Client: What is the target?

Consultant: It is the gamma subunit of methyl coenzyme M reductase from Rothia, possibly just one domain. The site combines a helix with strands and adjoining loops.

Client: Here is the target sequence: MLLDMRLQQSPFHSRLLAAQPHTRKEPTMMFNRSSIAALSAAMMLTLSACSGGSQVNAESSASTSASAESASAEASATPTPSPTPTGSEVVEIRAAVDTTVDSEEARKAAGEAAKQVLEQDVRLRNAWMQGNLEHTSEKDLAKYMEPKGVKSTLDGFADLRETLQEGPFSGQIEIRDVEVVEVSASTDQNGQSTPNAVVRVQYCEDWGSLRWPTGEPIVLDDSLATEEMRENIMIRRPDGVFVIQSGRKVQGDCKPSQH
And the starting 90-residue minibinder: LDFEDFDLNQPPIIPDDITLEEIRELAEYLEENGALELIEEGDYKLYKALYEDESDNEKYYILSDDGLIRIEVLDNGDIIISRQYGADSD

Folding the sequences together gives this model.
């Protein structure tokens, strides 16, 4: 009982740390116009032409989005152990090519950008659990996640800071079997589609080495599981930056870890 | 296909070798158990997914003789349309 509440409220738990809403079920009260408009647009798209398999190519616009920054992969003979930059620095991630054209190269580049966003998310969460909180402002977090994720992450930092008063966590979150399972267009409320703007990434997230500051293992729920299958939706913002839109647990078991 | 293995609070995992008839049976099972709501029926069936997940994205399914399409509504109102089953050659 107590362990379950701590795990579910932990800021490092995937549900709390990923760009995901909490289970607050108060949608803004509203005339649910966005959902109705979006459903109507979807029905029009599916009815207007052959709806099978073809993604509509929006051949417009271009923007040359250059690859974001280089992570310098330096292959010097033996890398000298240099001071590790703080692992909490947040960078904007862009695809290597213009993804607003519908090509196999653009599709792969969007997939690679989304994987880099996921890798950054894991790096940042590990850095935070080790006490590296220098780059955790709303502005920093907005570089790689949508506003709902920023809010939920900021809300989790109070619990994390309280826990860190006892010392850092040890071990780390690991991911494996990362797969881009879908690259698709997004369609706005005016019916305008942007190709390669949505990337769905599935992966196994593994907490098995992670320990509380007190040295106790971390488990995700009553099952004593230390890993789970997860999915993120990454989106391309209009300025070309890929960010986390949402994350969720998915059904299924992780494949066994290989030693 | 064993429907009792599905967690009704999460999207089902659809096997690669599922048939359209099995998808229809799955959709009926999920509707009977409160995981889907039938919104419209005609030449196709339009379902709303009632399972809640951490994404908060609304999800809809169009099931027809052409297969299965998922529609996912993002919090900014943009939508994702993806084919979950069926051939592109319709």
């Amino acid at each position: 009982m107590l362990l379950d509440m701590r795990l579910q409220q932990s800021p490092f738990h995937s549900r709390l740390l990923a760009a995901q809403p909490h289970t607050r079920k108060e949608p803004t009260m509203m005339f649910n116009r966005s959902s109705i408009a979006a459903l109507s647009a979807a029905m029009m798209l599916t009815l207007s032409a052959c709806s099978g398999g073809s993604q509509v190519n929006a051949e417009s616009s271009a923007s040359t989005s250059a690859s974001a920054e280089s992570a310098s992969a330096e292959a010097s003979a033996t890398p000298t152990p240099s001071p590790t930059p703080t692992g909490s620095e947040v960078v904007e991630i862009r695809a290597a090519v213009d993804t607003t054209v519908d090509s196999e190269e653009a599709r792969k580049a969007a997939g690679e950008a989304a994987k880099q966003v996921l890798e950054q998310d894991v790096r940042l969460r590990n850095a935070w659990m080790q006490g590296n909180l220098e780059h955790t402002s709303e502005k920093d977090l907005a570089k790689y996640m949508e506003p709902k994720g920023v809010k939920s992450t900021l809300d989790g930092f109070a619990d994390l800071r309280e826990t860190l008063q006892e010392g850092p966590f040890s071990g780390q979150i690991e991911i494996r079997d990362v797969e881009v399972v879908e690259v698709s267009a997004s369609t706005d409320q005016n019916g305008q589609s942007t190709p390669n703007a949505v990337v769905r990434v599935q992966y196994c997230e593994d907490w098995g080495s992670l320990r509380w500051p007190t040295g106790e293992p971390i488990v995700l729920d009553d099952s004593l599981a230390t890993e789970e299958m997860r999915e993120n939706i990454m989106i391309r913002r209009p300025d070309g930056v890929f960010v986390i839109q949402s994350g969720r647990k998915v059904q299924g078991d992780c494949k066994p870890s290989q030693h | 296909l064993d429907f009792e293995d599905f967690d009704l609070n999460q999207p089902p995992i659809i096997p690669d070798d599922i048939t359209l008839e099995e998808i229809r049976e799955l959709a009926e099972y999920l509707e009977e158990n409160g995981a889907l709501e039938l919104i419209e029926e005609g030449d196709y069936k339009l379902y709303k997914a009632l399972y809640e997940d951490e994404s908060d994205n609304e999800k809809y399914y169009i099931l027809s003789d052409d297969g299965l399409i998922r529609i996912e509504v993002l919090d900014n109102g943009d939508i994702i349309i993806s084919r979950q089953y069926g051939a592109d050659s319709d």
How do they meet?

Consultant: Binder strands pack against the target's helical L39 and A42 and pair with its T187. Acidic binder residues meet target R200, R230 and R248, while an early binder loop lies against target Q251. All structures and binding changes here are computed, not measured.

Client: What does D7Y+S55T+N76L do?

Consultant: Computed binding goes down. Binder Y7 keeps the backbone hydrogen bond to target Q251 and adds packing, T55 settles against target S246 and R248, and L76 trades a backbone bond to target Q189 for contact with E146. But the binder shifts, losing its R70 salt bridge to target E182 and its Q10 backbone bond to Q251, which may outweigh the added packing.

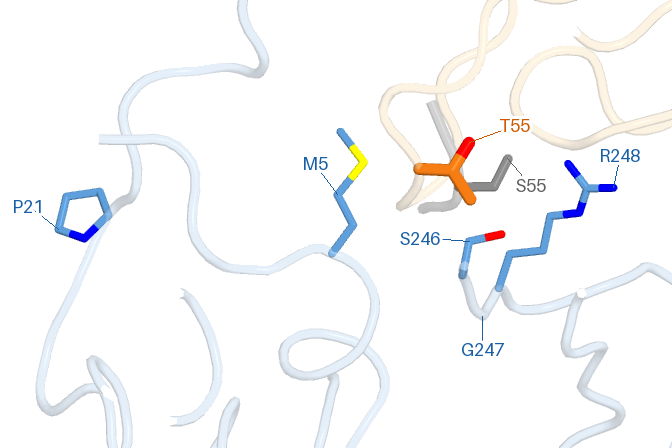
S55T near target S246, G247 and R248, with the old side chain gray, the new one orange and target residues blue. Here and below, any dashes link polar atoms that lie close in one sampled model; only those that persist from model to model count as bonds in the text.

Client: And D7H+E72Q+G77Y?

Consultant: It ranks far lower, with no reliable placement on the target. Q72 lacks the charge that pairs with target R200, and Y77 puts a ring where glycine only grazes target A38 and Q189. Either could matter.

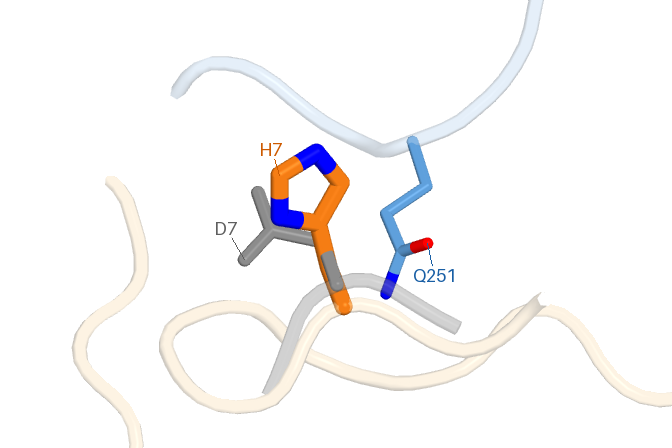
D7H in an overlay beside target Q251.

Client: How about L46V+E52Y+I62Y?

Consultant: That is predicted to impair binding. Binder L46 rests on target L39, and the shorter valine seems not to reach. Neither tyrosine finds a lasting contact, and the shifted binder loses its Q10 backbone bond to target Q251.

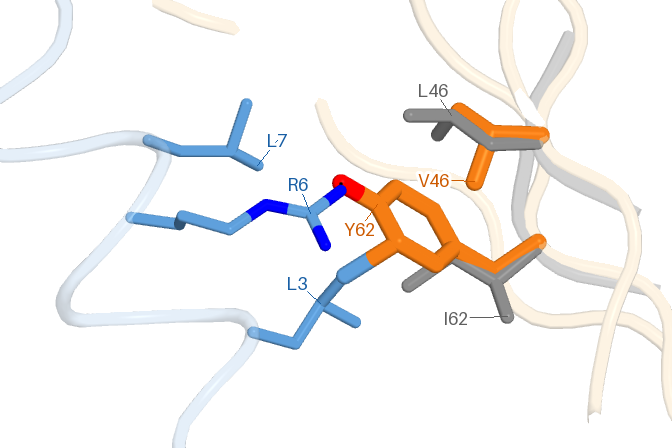
I62Y and L46V in an overlay with target L3, R6 and L7.

Client: What about E54R+N57Q+D78E?

Consultant: It is predicted to be strongly deleterious, and the pose becomes uncertain. Binder E54 pairs with target R230 and lies against R15 and R248, so arginine there plausibly meets repulsion. The other swaps lengthen side chains that already reach target Q245, T187 and D188.

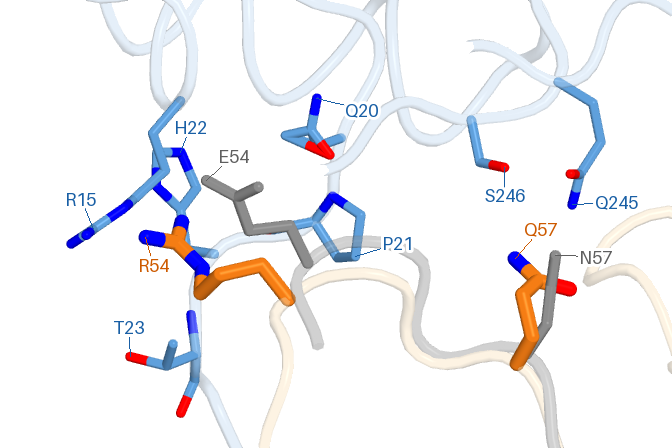
E54R and N57Q in an overlay with target R15, Q245 and S246.

Client: And D7N+I62V+S82D?

Consultant: This ranks lower and binds in a different predicted pose. Binder N7 loses the backbone bond to target Q251, and V62 makes no consistent contact. S82 hydrogen-bonds to target E182; aspartate gains a salt bridge to R200 but sits near E182's negative charge, possibly a poor trade.

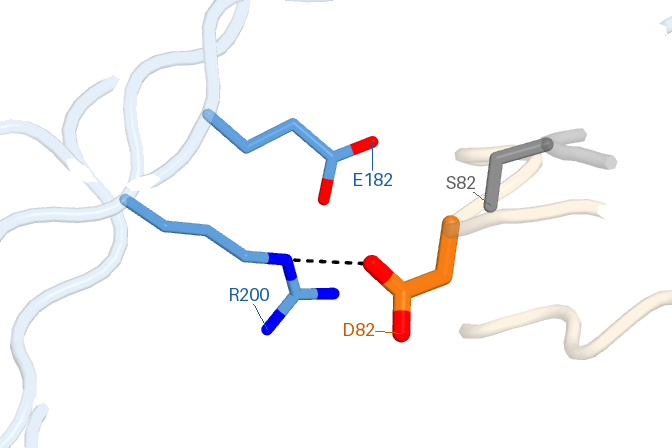
S82D in an overlay with target E182 and R200.

Client: What happens with D56H+R70E+I71Q?

Consultant: Computed binding falls, with the binder docked differently. H56 engages target K148, which D56 only brushes, and binder position 70 switches its salt bridge from target E182 to R248. Polar Q71 loses isoleucine's packing on target A42, which may be part of the cost.

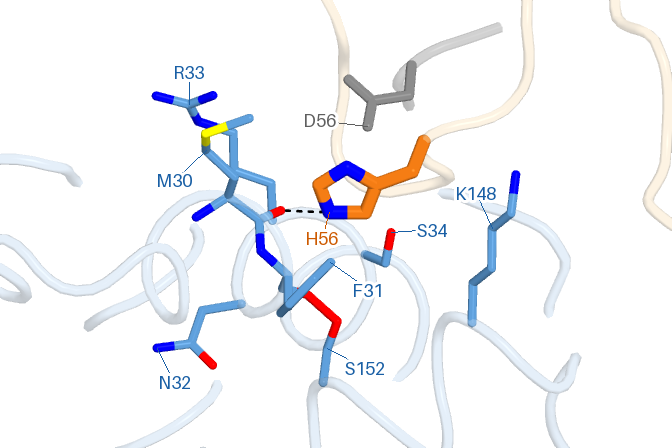
D56H near target R33, K148 and S152.

Client: And P11V+E54L+D88L?

Consultant: The step is predicted to be deleterious. Binder V11 still packs on target R248 but drops the backbone bond to Q251. Uncharged L54 gives up the salt bridge to target R230 and the bond to K249's backbone, a likely penalty. Position 88 stays clear of the target.

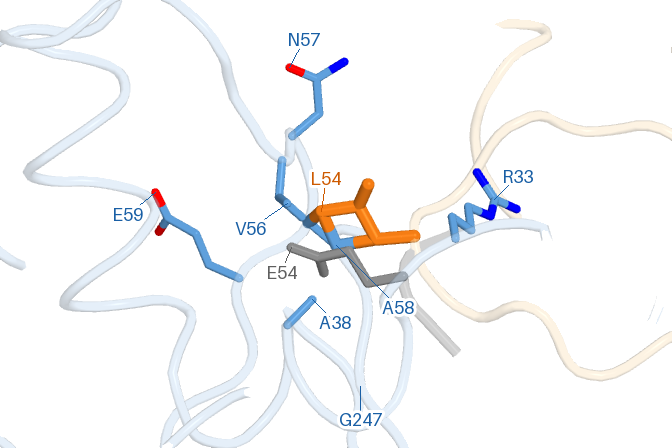
E54L in an overlay with target R33, A38 and G247.

Client: What does D56W+V73H+N76H give?

Consultant: Computed binding goes down sharply, and no dependable pose emerges. In the parent, D56 and V73 skim target K148 and A38, and N76 bonds to Q189 through backbone. The rings may crowd these spots, but there are no new contacts to check.

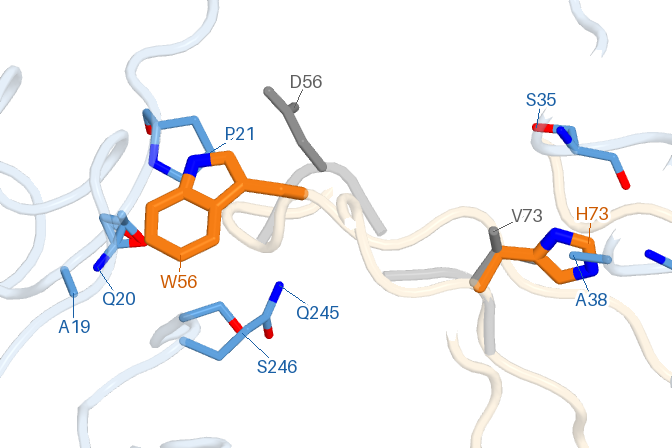
D56W and V73H in an overlay with target A38, L39 and Q245.

Client: And E54D+R70Q+I79Q?

Consultant: It ranks lower. Binder D54 keeps the salt bridge to target R230 but loses R15 and the K249 backbone bond, suggesting that length matters alongside charge. Q70 no longer pairs with target E182. Q79 preserves the backbone pairing with target T187, while its packing moves from A42 to L39.

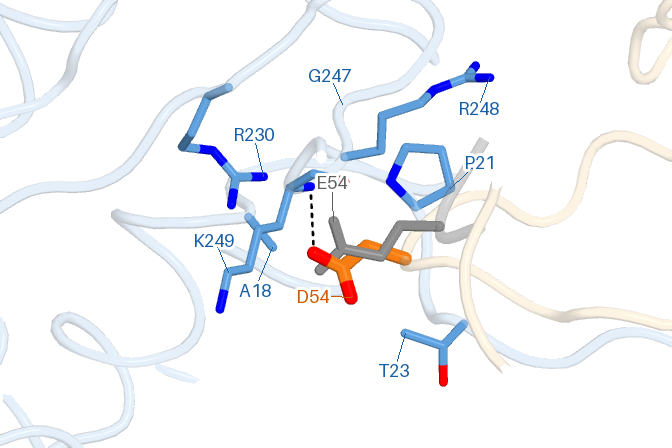
E54D near target R230, R248 and K249.

Client: How does E54Q+E72D+I81V fare?

Consultant: It is predicted to impair binding greatly, leaving the placement unresolved. Q54 removes the charge facing target R230, while D72 and V81 shorten the side chains reaching target R200 and A42. Their separate costs are unknown.

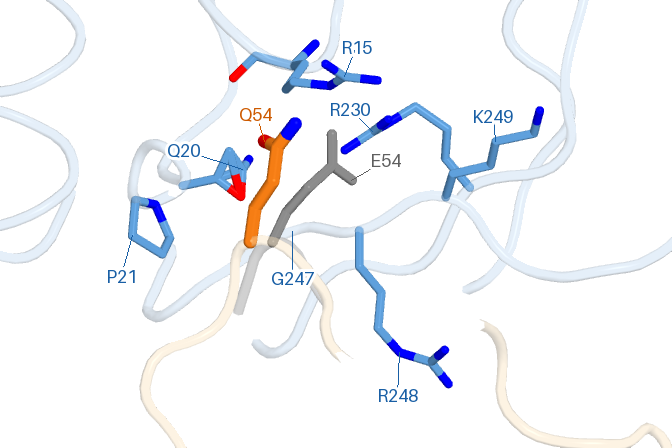
E54Q in an overlay with target R15, R230 and R248.

Client: What about E72M+I79L+I80V?

Consultant: Computed binding goes down. M72 exchanges the salt bridge to target R200 for packing on I233, perhaps an inadequate substitute. L79 keeps the backbone pairing with target T187 but moves from A42 to L39, and V80 still rests on target V198. The shift also breaks binder R70's bridge to target E182.

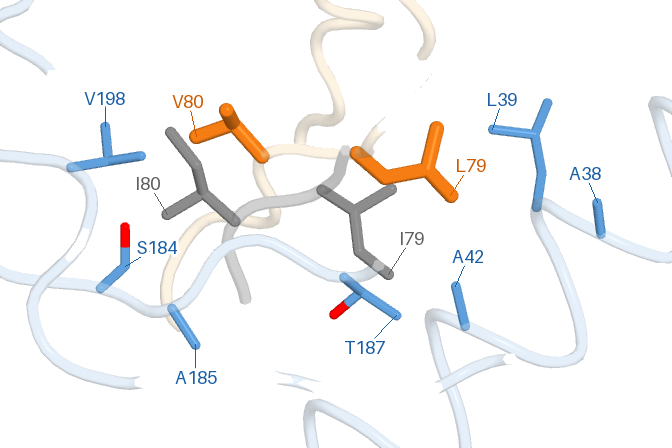
I79L and I80V near target L39, T187 and V198.

Client: And P12V+Y60R+I62E?

Consultant: That ranks much lower, with no trustworthy pose. Binder Y60 packs on target L39 and I62 lies near M43, so charging both probably suits this greasy helix face badly. P12 has only glancing contact with target Q251.

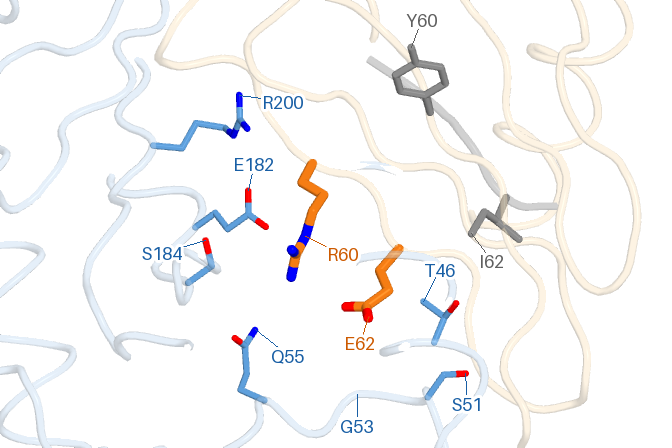
Y60R and I62E in an overlay with target T46, E182 and R200.

Client: What does F6Y+Q10V+I80V do?

Consultant: Computed binding goes up, and this becomes the parent. Binder Y6 packs on target Q251, which phenylalanine hardly reaches. V10 gives up glutamine's hydrogen bonds to Q251 but packs along target K249, V250 and Q251, and binder P11 now bonds backbone to backbone with Q251. V80 keeps its contact with target V198. A snugger loop may explain the gain, although no swap is isolated.

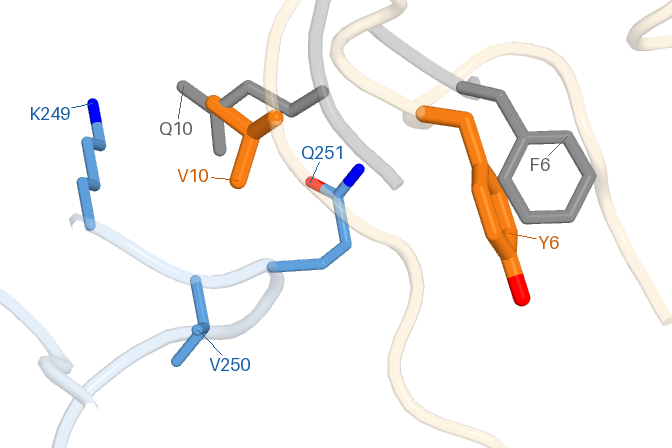
Q10V and F6Y beside target K249, V250 and Q251.

Client: And F3L+L30Y+K59I on that parent?

Consultant: It is predicted to improve binding, and the swaps are kept. Binder Y30 hydrogen-bonds to target Q251, where leucine makes no lasting contact. I59 removes a positive charge beside target R248, plausibly easing repulsion. Position 3 stays off the interface. The gain comes even though binder R70 loses its bridge to target E182 and approaches R248.

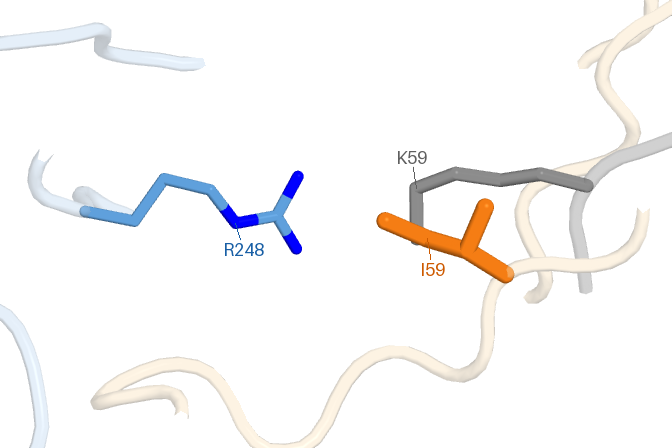
K59I beside target R248.

Client: Which design is best overall?

Consultant: The one carrying F3L+F6Y+Q10V+L30Y+K59I+I80V. It ranks far higher than the start, with a confidently predicted interface.
Its sequence is: LDLEDYDLNVPPIIPDDITLEEIRELAEYYEENGALELIEEGDYKLYKALYEDESDNEIYYILSDDGLIRIEVLDNGDIVISRQYGADSD

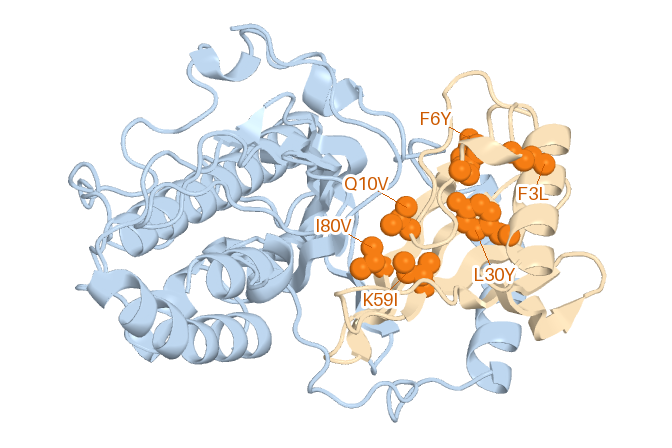
The final complex, with the target pale blue, the binder pale orange and side chains differing from the start as orange spheres.

Client: So what does this target want from a binder?

Consultant: The predictions favor packing around target K249 to Q251 through binder Y6, V10 and I13, with a hydrogen bond from Y30. They favor acids facing the target's basic residues: binder D53 at R248, E54 at R230, E72 at R200 and R248, and D56 and D75 at K148.

Hydrophobic and aromatic side chains cover the target helix, with binder L46 and Y60 on I36, I62 on S40, and I81 on M43. Binder I79 pairs its backbone with target T187, V80 rests on V198, and S82 bonds to E182.

The predictions argue against replacing the binder's glutamates at 54 and 72, charging its helix-facing positions 60 and 62, or keeping lysine at 59 beside target R248. Since every step combines swaps, each of these preferences is an inference.